Researcher: The target is a DUF3224 domain-containing protein from Acetobacteraceae, and the binder is a nanobody, numbered sequentially along its chain.

Target: MTPPDMTAHAVGTFTVDLRPEAEFDRLFSRLSFTKRFQGDLEGASSGGMFGARTDTPGSAGYVAMERISGRLNGREGTFALQHSGTLTRGRAESSVTVVPDSGTGDLTGLYGSMTIDQSDGSHRYSFDYGFNYETE

Starting nanobody: QVQLVESGGALVQPGGSLRLSCAASGFTVSLADMRWYRQAPGKEREWVAGMWLLPPVISYEDSVKGRFTISRDDARNTVYLQMNSLKPEDTAVYYCNVFHGEKYWGQGTQVTVSS

Predicted structure:
């Protein structure tokens, strides 16, 4: 069996709510979050984030895990995203990818990557995805 | 040196409003995560509101959503907490907090809501 090509795309926005958790280290923060997605992905998510900030203004790093429940271009199910991001004196870089084999329901076999544009104070996503185990 | 000085705490009637200020020095508030906490007598300090840079998000504890608003004045390097529709259970010492390399706290300002 061969994986299908990544041939699908979803765009939209989300809102996000962050909450601090009890800190276990003076150098790291632990946050929980929830999101509501609108557009081609409709649904909600929750997750957790570990972050670090330094004494250098605008420099930080984080990792996060998030579980989404919703509808992606008409397909219902759940899946997980893993995040890694840095800010280097104001310059942001990130990676957001589907946790392998995390899809359930009509999202079984989902893989892909997401980009998030936050430059205008909103949260816009662009998600490129496909499905393992789909023939053709 | 990082320093935070809260002010604006007062005695107010239920349903009233109050604006707290957190004057910051030693860092720029627009380049840091700024947070408000409160501590009622005999209770643990609890988070109330936060203003994060990455991602750029403002969030509130559930019991204050719709009543409290965090904001900042970059020219004065000051963060505010506008508190509307105050209730007796909002009575606490309010602290501002920054996470900038390490955690820093102000001395707190007392808010008392009673008739």
């Amino acid at each position: 069996m061969t994986p299908p090509d990544m041939t699908a795309h979803a765009v939209g926005t989300f809102t996000v709510d962050l909450r601090p958790e009890a800190e276990f280290d003076r150098l790291f923060s632990r946050l929980s979050f929830t999101k509501r997605f609108q557009g081609d992905l409709e649904g909600a998510s929750s997750g957790g984030m570990f972050g670090a900030r330094t004494d250098t203004p605008g420099s930080a790093g984080y990792v996060a895990m998030e579980r989404i429940s919703g509808r992606l271009n008409g397909r219902e199910g759940t899946f997980a995203l893993q995040h890694s991001g840095t800010l280097t004196r104001g310059r942001a870089e990130s990676s957001v990818t589907v946790v392998p084999d995390s899809g359930t329901g009509d999202l079984t076999g989902l893989y892909g990557s997401m980009t998030i544009d936050q430059s205008d104070g909103s949260h816009r996503y662009s998600f490129d995805y496909g499905f393992n185990y789909e023939t053709e | 040196q990082v320093q935070l000085v809260e002010s604006g705490g007062a005695l107010v009637q239920p349903g009233g409003s109050l604006r707290l200020s957190c004057a910051a020095s030693g860092f720029t508030v627009s380049l840091a995560d700024m947070r408000w906490y409160r501590q009622a007598p005999g209770k643990e300090r609890e988070w109330v509101a936060g203003m994060w840079l990455l991602p750029p998000v403002i969030s509130y504890e559930d019991s204050v959503k719709g009543r409290f608003t965090i904001s900042r004045d970059d020219a004065r390097n000051t963060v505010y907490l506008q508190m509307n529709s105050l209730k007796p259970e909002d009575t606490a010492v309010y602290y501002c907090n920054v996470f900038h390399g390490e955690k820093y706290w102000g001395q707190g300002t007392q808010v008392t809501v009673s008739s």

What is the site like?

Modeller: Target strands supply hydrophobic residues such as Val16, Leu18, Met49 and Leu87, alongside charged Asp17, Arg19 and Glu23. Loops add Arg26, Arg53 to Gly58, and Gln118. All structures and binding effects here come from computation, not measurement.

Researcher: Binder Ser59, in CDR2, hydrogen-bonds to target Asp17 and the backbone of Leu18, and rests against Leu18. Would you expect S59H to help engagement?

Modeller: No, it should hinder it. The variant has no reliable pose to inspect, but a ring may be too bulky where a small hydroxyl reaches the target backbone.

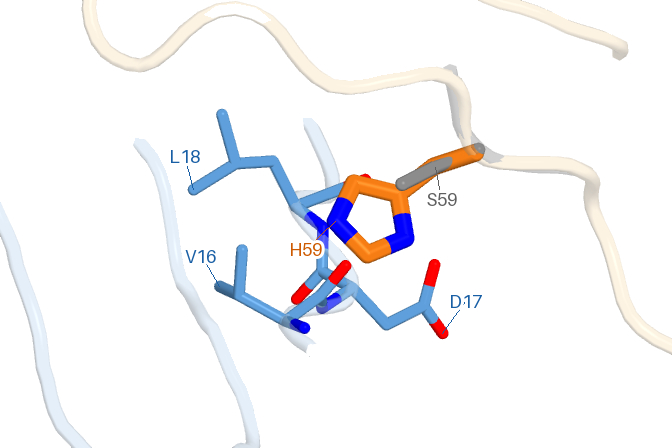
S59H laid onto the earlier pose near target Val16, Asp17 and Leu18, with the old side chain gray, the new one orange and target residues blue. Throughout, dashed lines are the polar contacts of just the one model drawn; the text counts only contacts that most of the models share.

Researcher: Nearby, binder Val57 lies against target Val16 and Leu18. How does V57H affect affinity?

Modeller: Predicted affinity decreases sharply, and again the placement is uncertain. A larger, polar ring probably fits poorly against these aliphatic side chains.

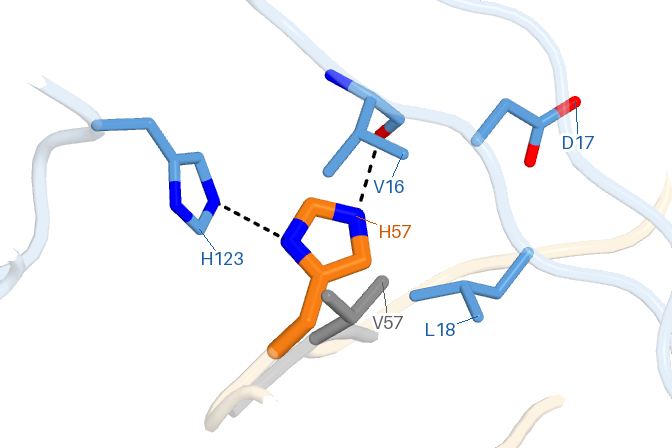
V57H near target Val16, Asp17, Leu18 and His123.

Researcher: Binder Pro55, also in CDR2, contacts target Leu18 and Met49. Describe the predicted change with P55L.

Modeller: Predicted affinity holds steady, so proline stays. Leucine keeps Leu18 but loses Met49, suggesting that another hydrophobic residue can serve without adding anything.

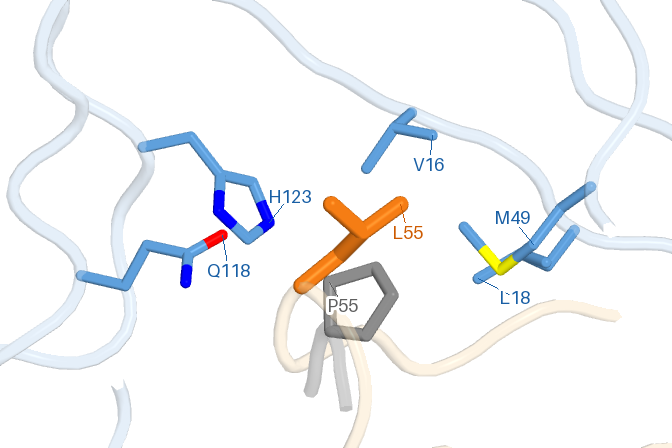
P55L near target Leu18, Met49 and His123.

Researcher: Back at binder Val57, against target Val16 and Leu18, is V57T predicted to improve on the best design so far?

Modeller: No, it is roughly equal, and valine stays. Threonine keeps both contacts and hydrogen-bonds to the Val16 backbone. Given the histidine result, compact shape seems to matter more than strict hydrophobicity.

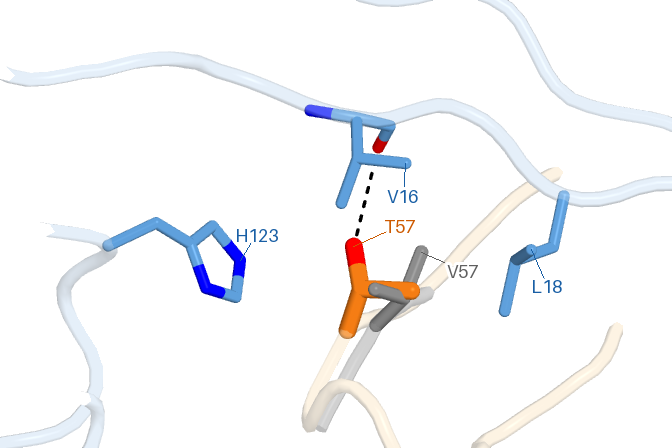
V57T near target Val16, Leu18 and His123.

Researcher: Binder Pro56 in CDR2 touches target Gln118 and His123. In CDR3, Phe99 covers target Leu27, Phe28 and Ser29, and Lys103 meets Glu23. Would you expect P56K, F99N and K103Q together to help?

Modeller: Yes, they should, and all are carried forward. The Lys56 backbone hydrogen-bonds to Gln118 and His123, Asn99 rests on target Arg53, and Gln103 only grazes Asp25. Binder Leu53 gains a backbone bond to Gln118, while Leu54 leaves target Leu87. Replacing proline frees a backbone NH, which may help, but no edit can be credited alone.

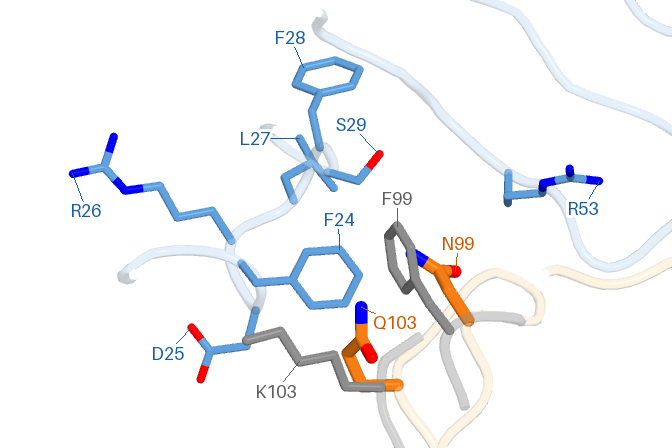
F99N and K103Q near target Asp25, Leu27, Phe28, Ser29 and Arg53.

Researcher: Binder Trp52, in CDR2, spans target Leu18, Pro20 and Leu31. Lys56 lies against Gln118 and makes those backbone bonds. Evaluate W52I with K56H.

Modeller: Predicted affinity decreases. His56 keeps the backbone bonds, but Ile52 reaches only Leu18. Neighbours shift too: binder Leu54 gains target Thr86 and Leu87, while Ser59 loses Asp17. Losing the broad indole is a plausible cause, though the edits are not separated.

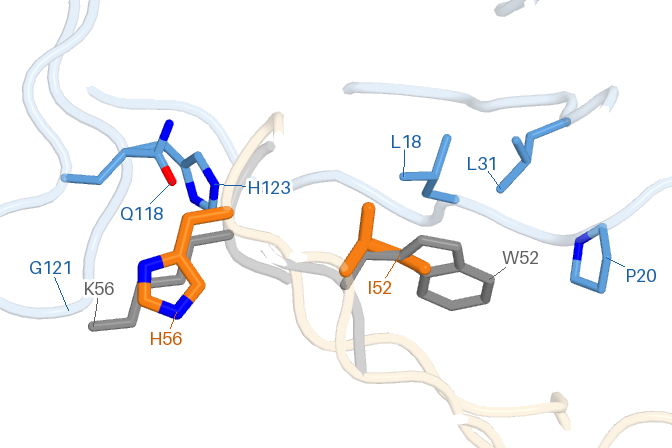
W52I and K56H near target Leu18, Pro20, Leu31, Gln118 and His123.

Researcher: Binder Asp33, in CDR1, forms a salt bridge with target Arg53. Pro55 touches target Leu18 and Met49, and Ser59 bonds to Asp17 and Leu18. What happens with D33E, P55A and S59F?

Modeller: Predicted affinity falls steeply, with no trustworthy pose. Crowding at position 59 would echo S59H, but the longer acid or smaller alanine could also contribute.

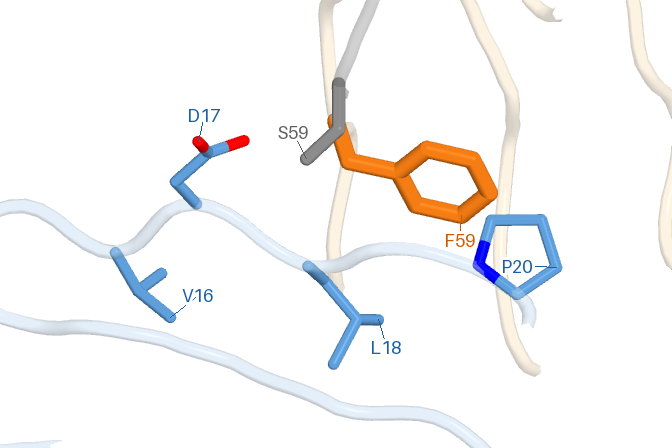
S59F near target Val16, Asp17, Leu18 and Pro20.

Researcher: In CDR3, Asn99 rests on target Arg53, and Gly101 bonds backbone to backbone with target Thr54. Is N99F with G101S a predicted improvement?

Modeller: No, it is about level, so neither is kept. Phe99 regains target Leu27 to Ser29 and also touches Ala52 and Arg53. Ser101 contacts Thr54 and hydrogen-bonds to Asp55, but the backbone bond to Thr54 goes, as does binder Leu53's to Gln118. Gains and losses may cancel.

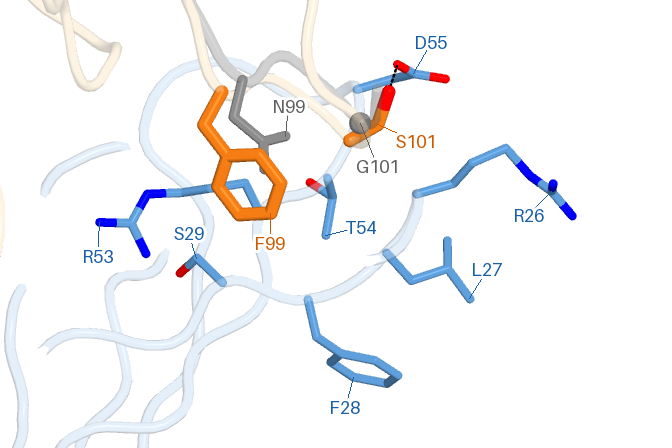
N99F and G101S near target Leu27, Phe28, Arg53, Thr54 and Asp55.

Researcher: Binder Leu53, in CDR2, touches target Leu87 and bonds through its backbone to Gln118. Should L53I help engagement?

Modeller: Yes, it should, and it joins the best design so far. Ile53 keeps Leu87 without the Gln118 bond, and binder Pro55 leaves Leu18. Binder Leu54, however, now reaches target Ala60 and Gly61 and makes a backbone bond to Arg53. Branching nearer the backbone may reseat the loop to its neighbour's benefit.

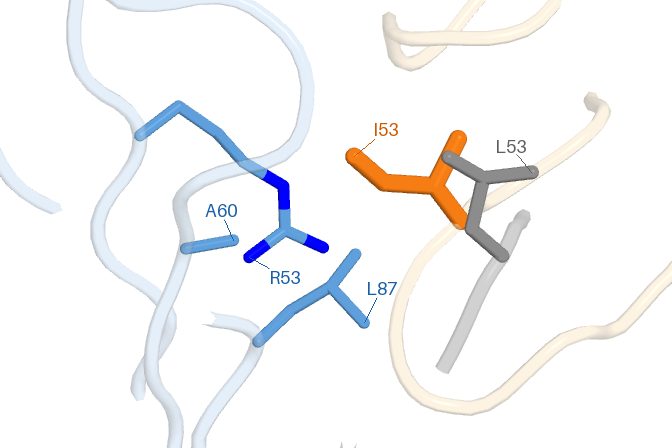
L53I near target Arg53, Ala60 and Leu87.

Researcher: In CDR3, His100 lies against target Asp55, and Glu102 forms a salt bridge with target Arg26. Evaluate H100L with E102G.

Modeller: Predicted affinity increases, and both are kept. Leu100 settles on target Pro57, while Gly102 scarcely reaches Arg26. Nonpolar contact with the proline ring or a more flexible loop might explain it. Either way, that salt bridge appears dispensable in this pairing.

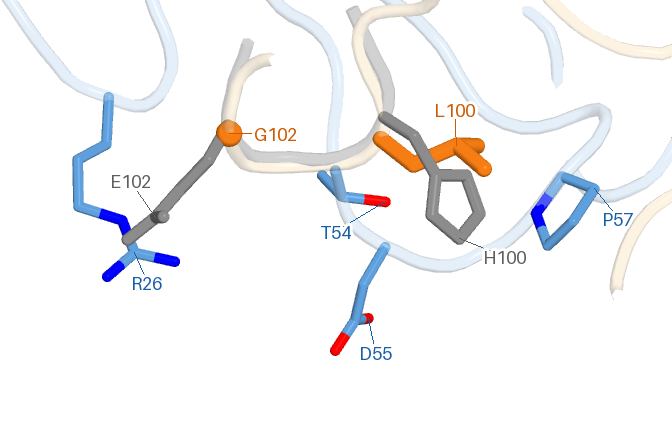
H100L and E102G near target Arg26, Asp55 and Pro57.

Researcher: Binder Trp52 covers target Leu18, Pro20 and Leu31, and Gln103 now hydrogen-bonds to target Glu23. Describe the effect of W52Y with Q103R.

Modeller: Predicted affinity falls. Arg103 forms a salt bridge with Glu23 and bonds to the Asp25 backbone, but Tyr52 misses Pro20. Isoleucine missed it too, so tryptophan's reach may matter, although neither replacement appears alone.

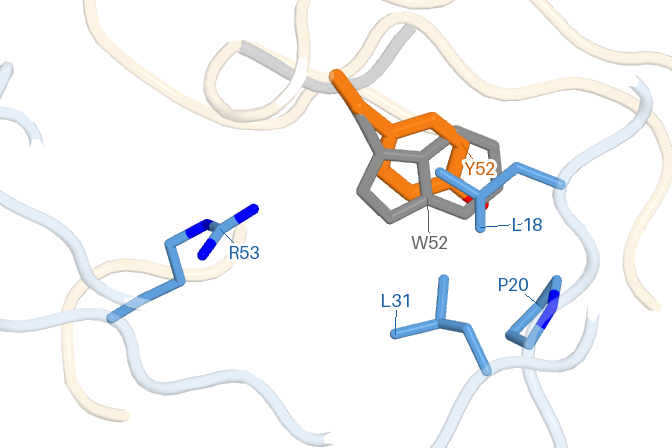
W52Y near target Leu18, Pro20, Leu31 and Arg53.

Researcher: Binder Asp33 pairs with target Arg53, Ser59 bonds to the Leu18 backbone, and Gly101 uses its backbone to bond to Arg26 and Thr54. Are D33Q, S59V and G101D predicted to beat the best design so far?

Modeller: No, they are a large step backward, with no dependable pose. Glutamine removes a charge, valine removes a hydroxyl, and aspartate puts an acid near target Asp55. Any of these could be responsible.

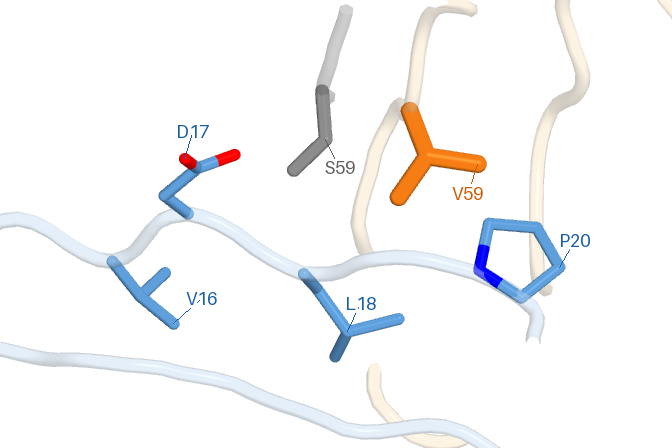
S59V near target Val16, Asp17, Leu18 and Pro20.

Researcher: Binder Gln103 hydrogen-bonds to target Glu23. Would you expect Q103D to help?

Modeller: No, it should hinder engagement. Asp103 makes no lasting target contact. It is shorter, lacks glutamine's hydrogen-bond donor and is probably repelled by Glu23.

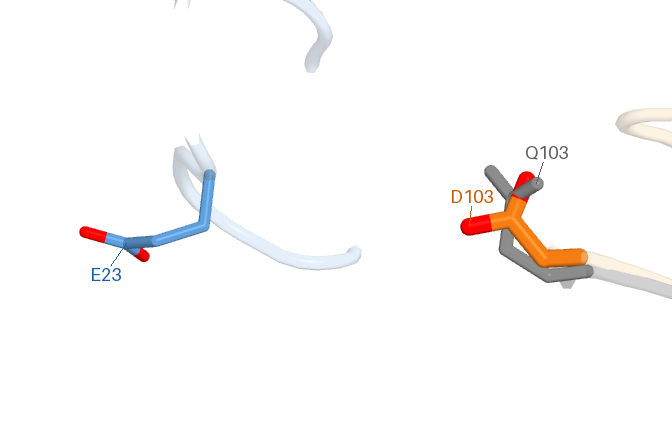
Q103D near target Glu23.

Researcher: Binder Leu31, in CDR1, lies on target Pro57 and Gly58, bonding to the Gly58 backbone. Binder Leu54 contacts target Ala60, Gly61, Tyr62, Thr86 and Leu87, and Pro55 touches Met49 and Tyr62. Evaluate L31I, L54E and P55A together.

Modeller: Predicted affinity decreases greatly. Ile31 keeps Pro57 but loses Gly58. Glu54 forms a salt bridge with target Arg53 yet abandons leucine's patch, Ala55 trades its packing for a backbone bond to His123, and binder Ile53 leaves Leu87. The new polar contacts probably cannot repay so much lost packing, though the blame cannot be apportioned.

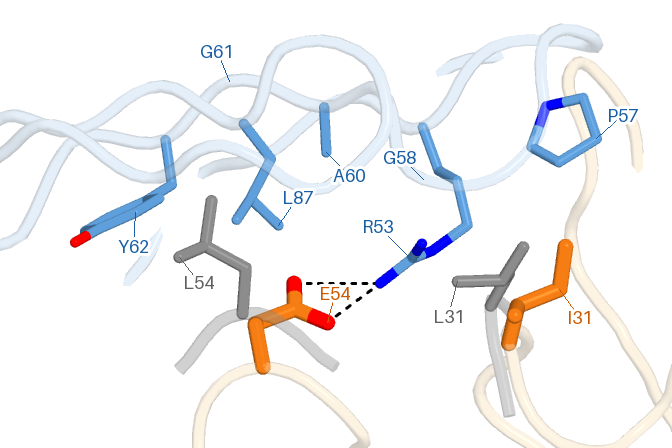
L31I and L54E near target Arg53, Pro57, Gly58, Tyr62 and Leu87.

Researcher: Binder Arg35, in CDR1, forms a salt bridge with target Glu23. Pro55 touches target Met49 and Tyr62, and Gly101 bonds to Arg26 and Thr54. What is the predicted change with R35H, P55T and G101K?

Modeller: Predicted affinity falls a long way. His35 has no stable target contact. Thr55 keeps Met49 and makes backbone bonds to Gln118 and His123, but loses Tyr62. Lys101 pairs with target Asp55 while giving up glycine's backbone bonds. Those losses plausibly outweigh the gains, with no single cause isolated.

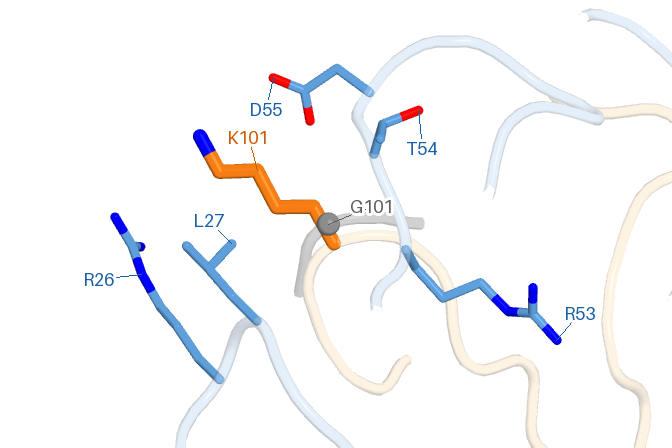
G101K near target Arg26, Arg53, Thr54 and Asp55.

Researcher: Which design comes out best overall?

Modeller: The one carrying L53I, P56K, F99N, H100L, E102G and K103Q. It is predicted to bind far better than the start, with a confidently modelled interface.

Final nanobody: QVQLVESGGALVQPGGSLRLSCAASGFTVSLADMRWYRQAPGKEREWVAGMWILPKVISYEDSVKGRFTISRDDARNTVYLQMNSLKPEDTAVYYCNVNLGGQYWGQGTQVTVSS

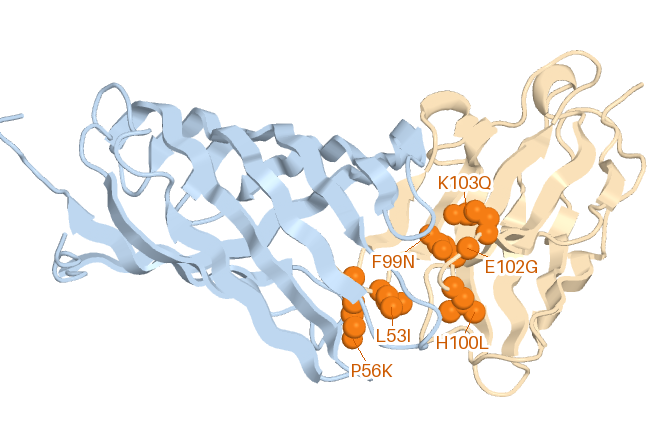
The final complex, with the target pale blue, the binder pale orange and side chains that differ from the start as orange spheres.

Researcher: What does this target want from a binder?

Modeller: The predictions favor a largely hydrophobic CDR2: broad Trp52 over target Leu18, Pro20 and Leu31, Ile53 against Leu87, and Leu54 across the patch around Tyr62. They favor compact valine or threonine at binder position 57 and a small hydroxyl at 59, with backbone bonds from position 56 to target Gln118 and His123.

Around that core, the favored design pairs binder Asp33 with target Arg53, Arg35 with Glu23, and framework Asp62 and Lys65 with Arg19 and Asp17. Binder Leu31 and Leu100 cover target Pro57, Gly101 bonds to the Thr54 backbone, and Gln103 bonds to Glu23. Support for many of these comes only from combined edits or modelled contacts. The predictions argue against bulky rings at binder positions 57 and 59, an acid at 103, and trading close packing or backbone bonds for a new salt bridge.